How does a protein grip a surface where greasy patches sit among charges? The site here, on a DUF4440 domain-containing protein from Kineosporiaceae, is largely helical and mixes leucine, valine and alanine with aspartate and arginine. A binder has to cover the hydrocarbon without stranding the charges.

The target: MTPCRHVLDPAAPDVGPADLDDVVARELALLDPAVRRSRARLEQLLDERFTEVGASGRTYDRGAVVALLLDEGATAAVPVADVEAAAVAPGAVLVTYLSDPAHRPARRSSLWRRGPDGWRLRHHQGTSVPGPDV

The starting nanobody: QVQLVESGGGSVQAGGSLRLSCAASGYTGRILYIAWFRQAPGKGDERVAVIYPILGWTNYADSVKGRFTISQDNAKNTVYLQMNSLKPEDTALYYCASTSLNRRNELPTNWGQGTQVTVSS

Numbering runs sequentially along each chain, not by an antibody scheme. All structures and binding effects here are computed predictions, not measurements.

At the start, the binder's Leu32 (CDR1) and Leu107 (CDR3) cover target Val24 and Leu28. Its CDR2 lies along the helices, and its framework Arg47 pairs with target Asp32.

## Candidate 1

Q: What happens to binding with L32W/L101N?

A: It likely drops sharply. The binder's Trp32 keeps leucine's contacts and adds target Pro3 and Cys4, while Asn101 in CDR3 hydrogen-bonds to the backbone of that proline. Binder Leu107 slips from target Val83 to Val80. Extra contacts need not mean a better fit.

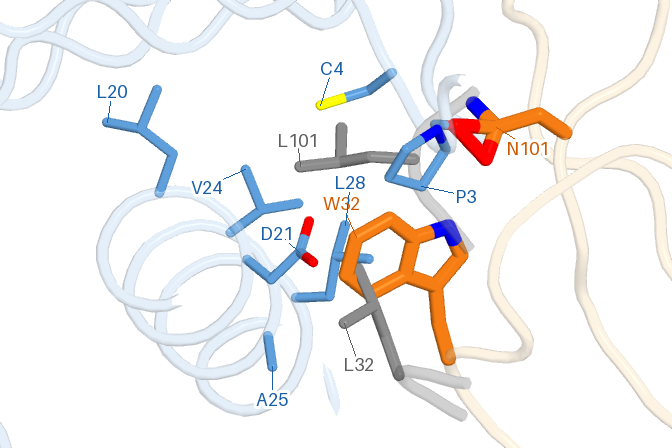
L32W/L101N near target Pro3, Val24 and Leu28, with old side chains gray, new ones orange and target residues blue. The close-ups each come from a single predicted structure, whose polar contacts are dashed; the text follows the consensus of the predictions, so the two can differ.

## Candidate 2

Q: Is binding preserved, improved or reduced following R104Y/E106L?

A: Improved, by prediction, making this the running best. Neither CDR3 position did much before. Now Tyr104 meets target Thr2, Val24 and Val83, and Leu106 meets target Leu31, Asp32 and Ala77. Uncharged side chains plausibly suit these mostly greasy patches. The pose also shifts, giving binder Arg30 a salt bridge to target Asp21.

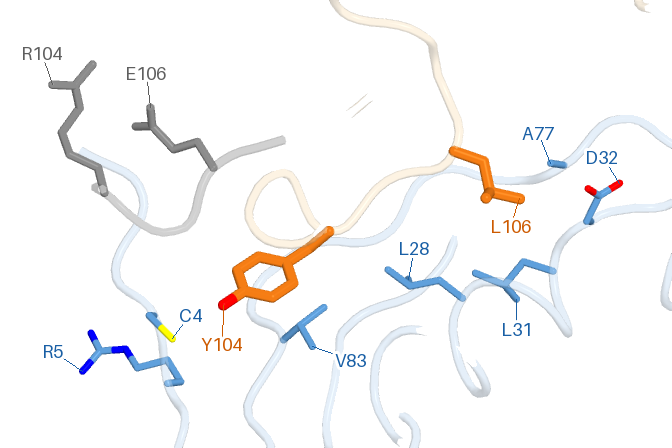
R104Y/E106L near target Leu31, Ala77 and Val83, with the old binder overlaid on the new pose.

## Candidate 3

Q: Would binding suffer under W57Y/T58F/Y104F?

A: Yes, it is predicted to. In CDR2, the smaller Tyr57 keeps target Arg41 and Leu45 but loses Gln44, while Phe58 bonds to that arginine through its backbone. Binder Phe104 trades target Val24 for Pro3 and Cys4. No single edit can be blamed.

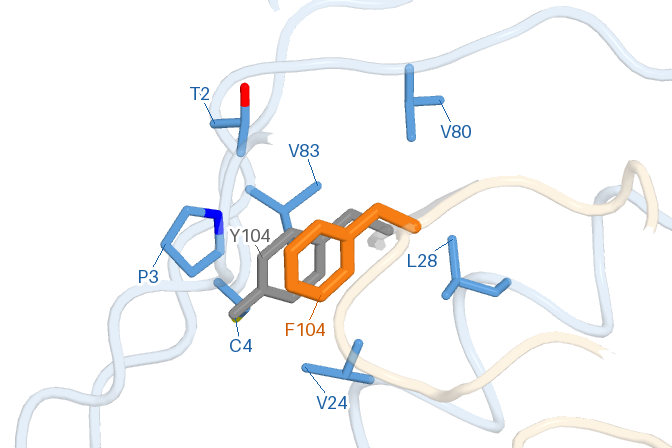
Y104F near target Pro3, Cys4, Val24 and Val83.

## Candidate 4

Q: What's the call on R30I/Y104W: keep, cut or indifferent?

A: Cut; predicted binding is much worse. Ile30 in CDR1 has no charge to offer target Asp21, so the salt bridge goes. Binder Trp104 gives up tyrosine's contacts and only grazes target Leu28, suggesting the larger ring fits poorly.

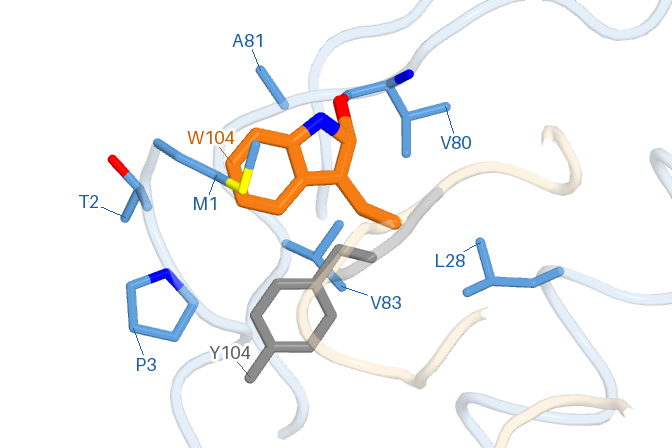
Y104W near target Thr2, Leu28 and Val83.

## Candidate 5

Q: Does L32G/Y52P hurt binding?

A: Yes, badly in the prediction, and no reliable binding arrangement emerges. Glycine removes the side chain covering target Ala25 and Leu28. Proline removes the CDR2 hydroxyl that bonded to target Asp32. Both may also disturb the shape of their loops.

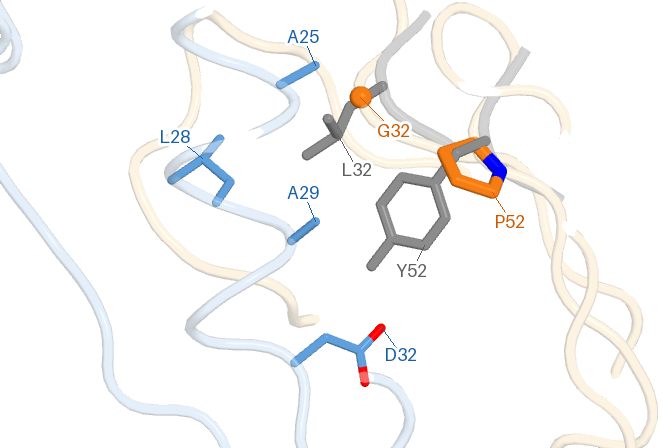
L32G/Y52P with target Ala25, Leu28, Ala29 and Asp32.

## Candidate 6

Q: Is L55G/N105I likely to gain or lose affinity?

A: Likely to lose a great deal. The binder's Leu55 rested against target Ala25 and Arg26, which glycine has no side chain to cover, while its Asn105 only brushed target Pro79. The new complex is too uncertain to show which edit matters.

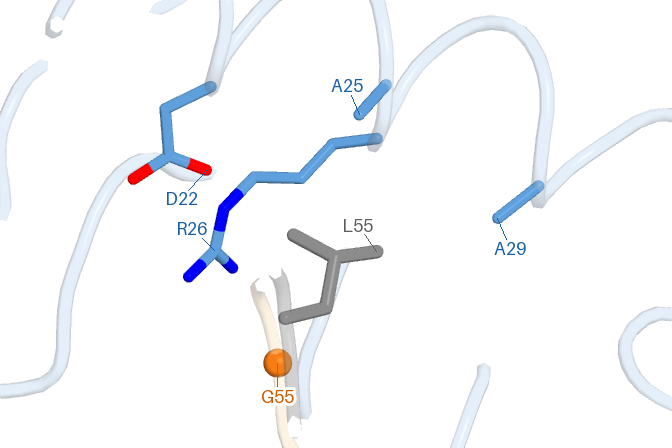
L55G with target Ala25 and Arg26.

## Candidate 7

Q: Where does binding go with R103E/L106R?

A: It likely goes up, and this becomes the running best. Binder Glu103 touches the target only lightly, and Arg106 exchanges leucine's contacts for target Ala76. Elsewhere, binder Tyr52 settles against target Asp32, and Asn102 reaches target Pro3. The contacts don't clearly explain the gain.

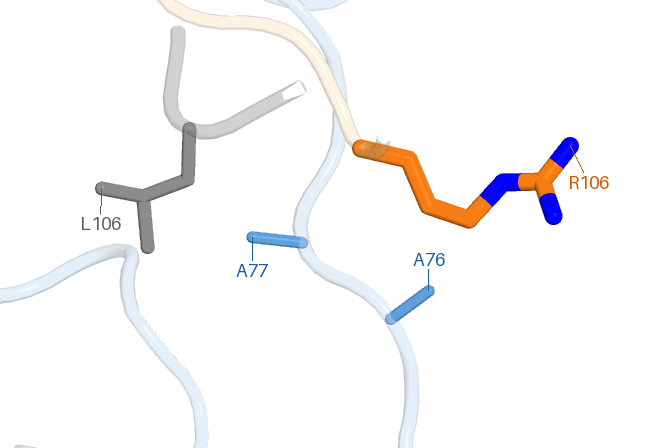
L106R near target Ala76 and Ala77, with the old binder overlaid on the new pose.

## Candidate 8

Q: Does R30Y/Y52K preserve, improve or reduce binding?

A: It greatly reduces predicted binding, leaving the placement uncertain. Binder Tyr30 cannot form a salt bridge with target Asp21. Lys52 could in principle pair with target Asp32, but lacks the ring that lay against target Ala29.

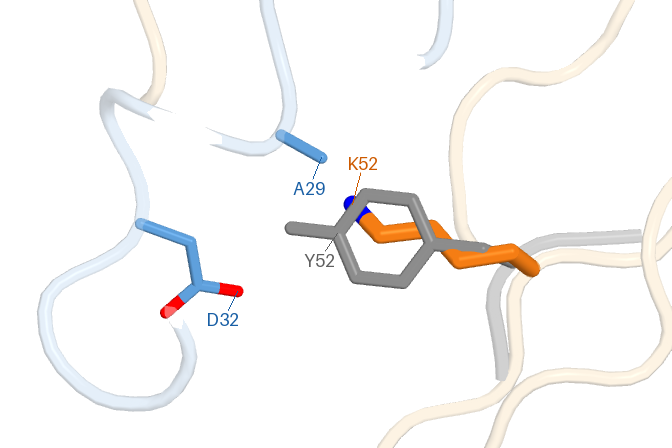
Y52K near target Ala29 and Asp32, with the variant overlaid on the earlier pose.

## Candidate 9

Q: If L32Y/N105Y were made, would binding suffer?

A: Yes, heavily, the prediction says. Binder Tyr32 keeps leucine's contacts and adds hydrogen bonds to the target backbone, while Tyr105 reaches target Met1 and Pro79. But binder Tyr52 loses target Ala29. As with tryptophan, a ring at binder position 32 may crowd the helix.

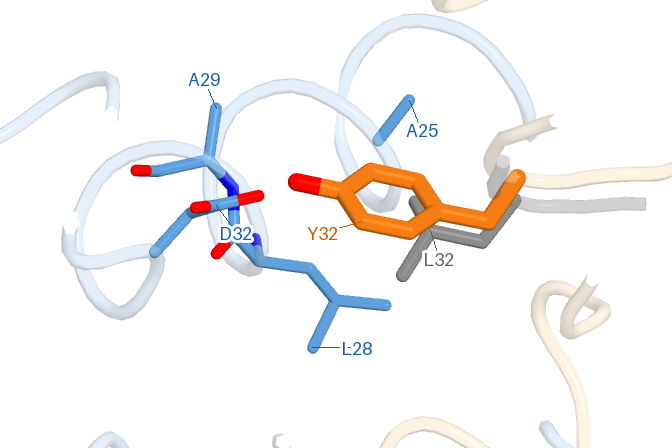
L32Y beside target Ala25, Leu28 and Ala29.

## Candidate 10

Q: Keep, cut or indifferent on R30T/L101G?

A: Cut; modelled binding worsens greatly. Binder Thr30 still hydrogen-bonds to target Asp21, without the charge pairing. Gly101 abandons leucine's hold on target Asp21, Val24 and Ala25. The pose shifts, and binder Ile54 and Leu55 also leave that alanine, probably uncovering greasy surface.

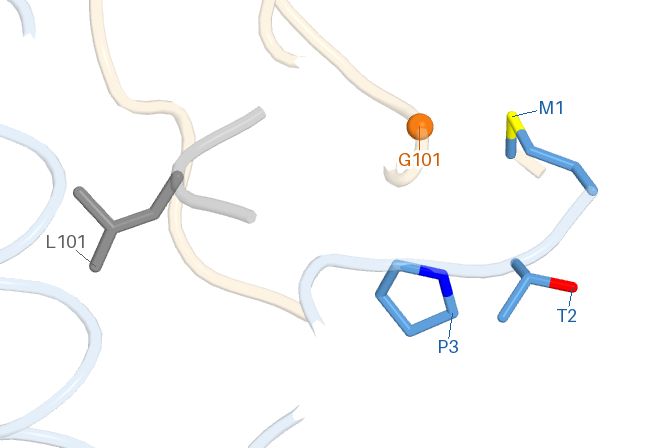
L101G near target Met1, Thr2 and Pro3, with the old binder overlaid on the new pose.

## Candidate 11

Q: Does Y52I/T58A/N102Q harm binding?

A: Yes, severely by prediction. Binder Ile52 cannot hydrogen-bond to target Asp32 and hardly reaches Ala29. Binder Gln102 loosens asparagine's contact with target Pro3 and Cys4. Ala58's backbone bond to target Arg41 evidently doesn't compensate.

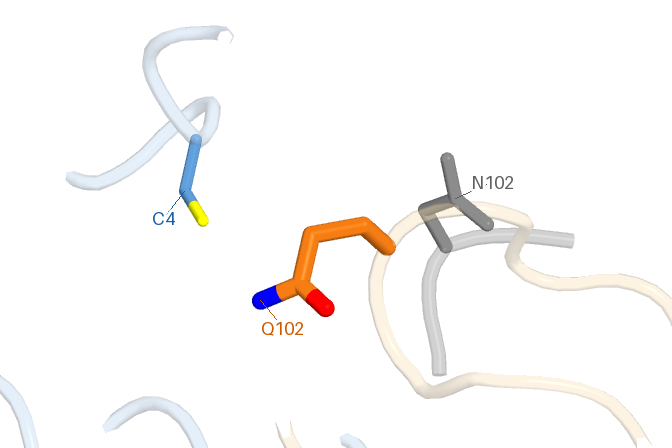
N102Q near target Cys4, with the old binder overlaid on the new pose.

## Candidate 12

Q: Should Y33L/N105A/P108R gain or lose affinity?

A: It is expected to gain, and becomes the running best. In a shifted pose, binder Leu33 reaches target Leu28, where tyrosine had no steady contact. Ala105 pairs backbone to backbone with target Ala85, its small size perhaps letting CDR3 approach that strand. Binder Arg108, like the proline, has no lasting contact. Binder Leu32 regains target Asp21 and Val24, though Arg30 loses its salt bridge.

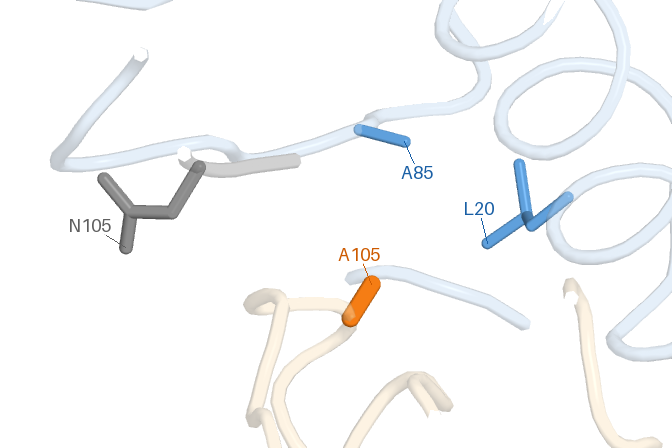
N105A near target Leu20 and Ala85, with the old binder overlaid on the new pose.

## Candidate 13

Q: What does T58S/L107Q do to binding?

A: It likely goes down. Binder Ser58 preserves the backbone bond to target Arg41. Polar Gln107, however, leaves target Leu28 and Val83 for Pro79 and Val80, surrendering a backbone pairing as the pose moves. That lost anchor seems the likelier cause.

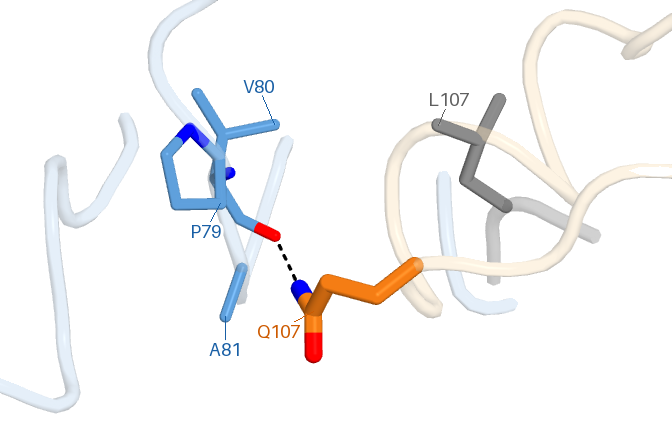
L107Q near target Pro79 and Val80, with the old binder overlaid on the new pose.

## Candidate 14

Q: Is binding preserved, improved or reduced with R30H/L33M?

A: Preserved, in the prediction, so the running best stands. Binder His30 keeps the backbone bond to target Asp21, adds another hydrogen bond there and touches target Ala18. Met33 lets go of target Leu28, a loss that is either minor or offset.

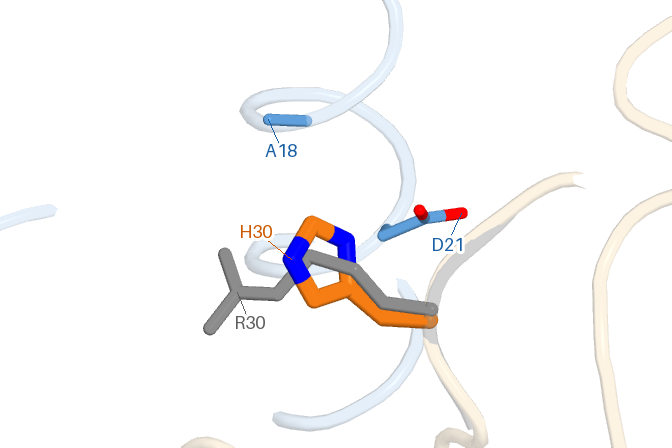
R30H beside target Ala18 and Asp21.

## Candidate 15

Q: Would W57I/Y104F cost any binding?

A: Yes, a large amount is predicted. Binder Ile57 picks up target Gln44 but loses Ala29 and Val35, and nearby Asn59 loses its hydrogen bond to target Arg41. Binder Phe104 moves from target Pro3 to Leu28. Isoleucine may be too small to replace tryptophan's broad face.

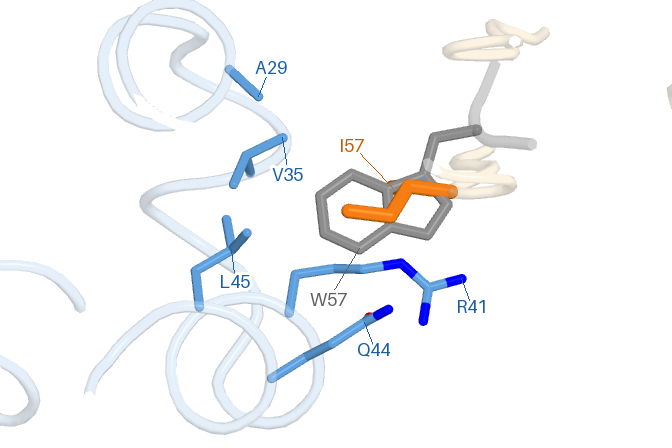
W57I among target Ala29, Val35, Arg41 and Leu45.

## Candidate 16

Q: And the call on W57F/E103R: keep, cut or indifferent?

A: Cut; computed binding falls steeply. Binder Phe57 retains most of tryptophan's contacts and adds target Gln44, but misses Val35. The restored Arg103 skims target Cys4, Arg5 and His6, possibly bringing like charges together. Either edit could be responsible.

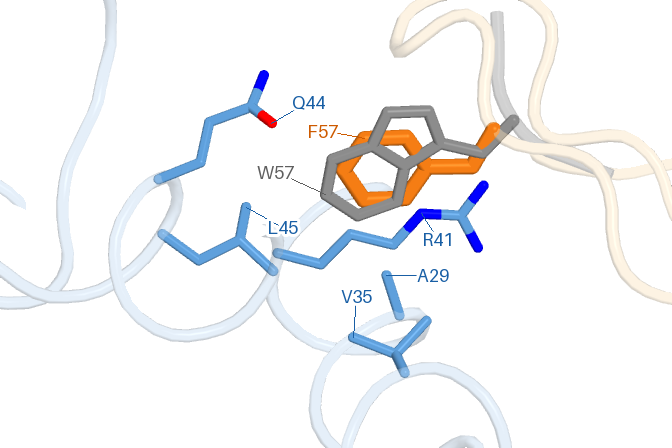
W57F among target Ala29, Val35, Arg41 and Leu45.

## Candidate 17

Q: Does R30K/L33Y hurt binding?

A: Yes, a major loss is predicted. Binder Lys30 keeps the positive charge but loses the backbone bond to target Asp21, and the restored Tyr33 scarcely reaches target Leu28. Since histidine was tolerated, fit at binder position 30 may matter more than charge.

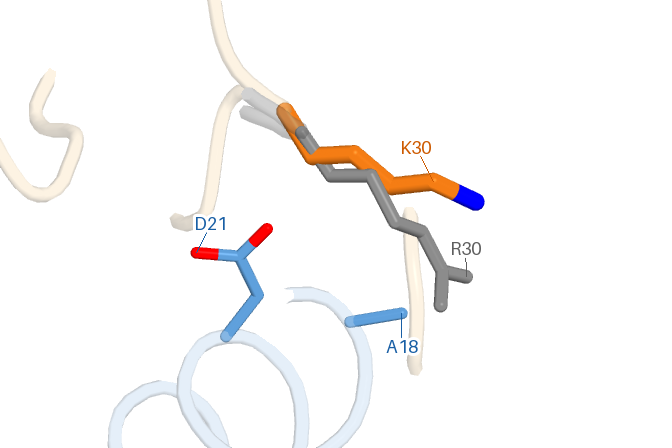
R30K near target Ala18 and Asp21.

## Candidate 18

Q: Is R30K/L101P/A105E likely to gain or lose affinity?

A: Likely to lose heavily. Binder Lys30 again lacks the backbone bond, Pro101 drops target Leu20 and Val24, and Glu105 loses the pairing with target Ala85. Binder Arg106 also leaves target Glu84, whose charge may repel the new glutamate.

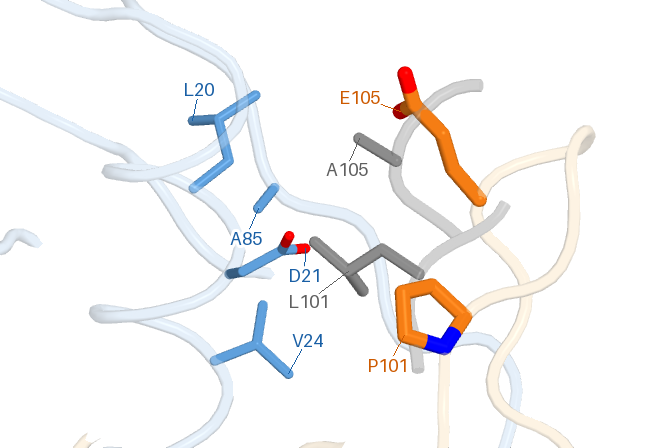
A105E/L101P near target Leu20, Val24 and Ala85.

## What this target wants

The best design overall is candidate 12. It carries Y33L/R103E/R104Y/N105A/E106R/P108R, has a confidently modelled interface and is predicted to bind far better than the start.

Its sequence: QVQLVESGGGSVQAGGSLRLSCAASGYTGRILLIAWFRQAPGKGDERVAVIYPILGWTNYADSVKGRFTISQDNAKNTVYLQMNSLKPEDTALYYCASTSLNEYARLRTNWGQGTQVTVSS

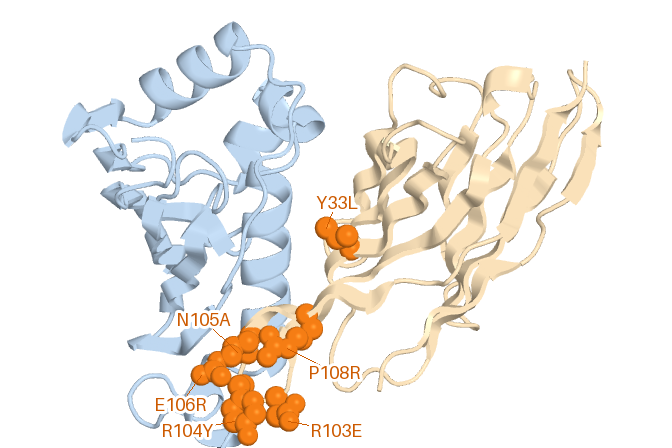
The final complex, with the target pale blue, the binder pale orange and side chains that differ from the start as orange spheres.

Edits always came in groups, so these preferences are inferences. The predictions favor leucines at binder positions 32, 101 and 107, covering the greasy patch around target Val24 and Leu28, and another at 55 against target Arg26.

In CDR2 they favor Tyr52, which offers both a ring and a hydrogen bond to target Asp32, and Trp57, which spans target Ala29, Val35, Arg41 and Leu45. Binder Arg47 and Asn59 supply polar partners for target Asp32 and Arg41, while arginine or histidine at binder position 30 suits target Asp21.

In CDR3 they favor Tyr104 against target Pro3, a small Ala105 whose backbone joins that of Leu107 in pairing with the target's strand region, and Arg106 opposite target Glu84.

They disfavor rings at binder position 32, smaller residues at 57, losing Tyr52, and glycine, proline or polar replacements for the interface leucines.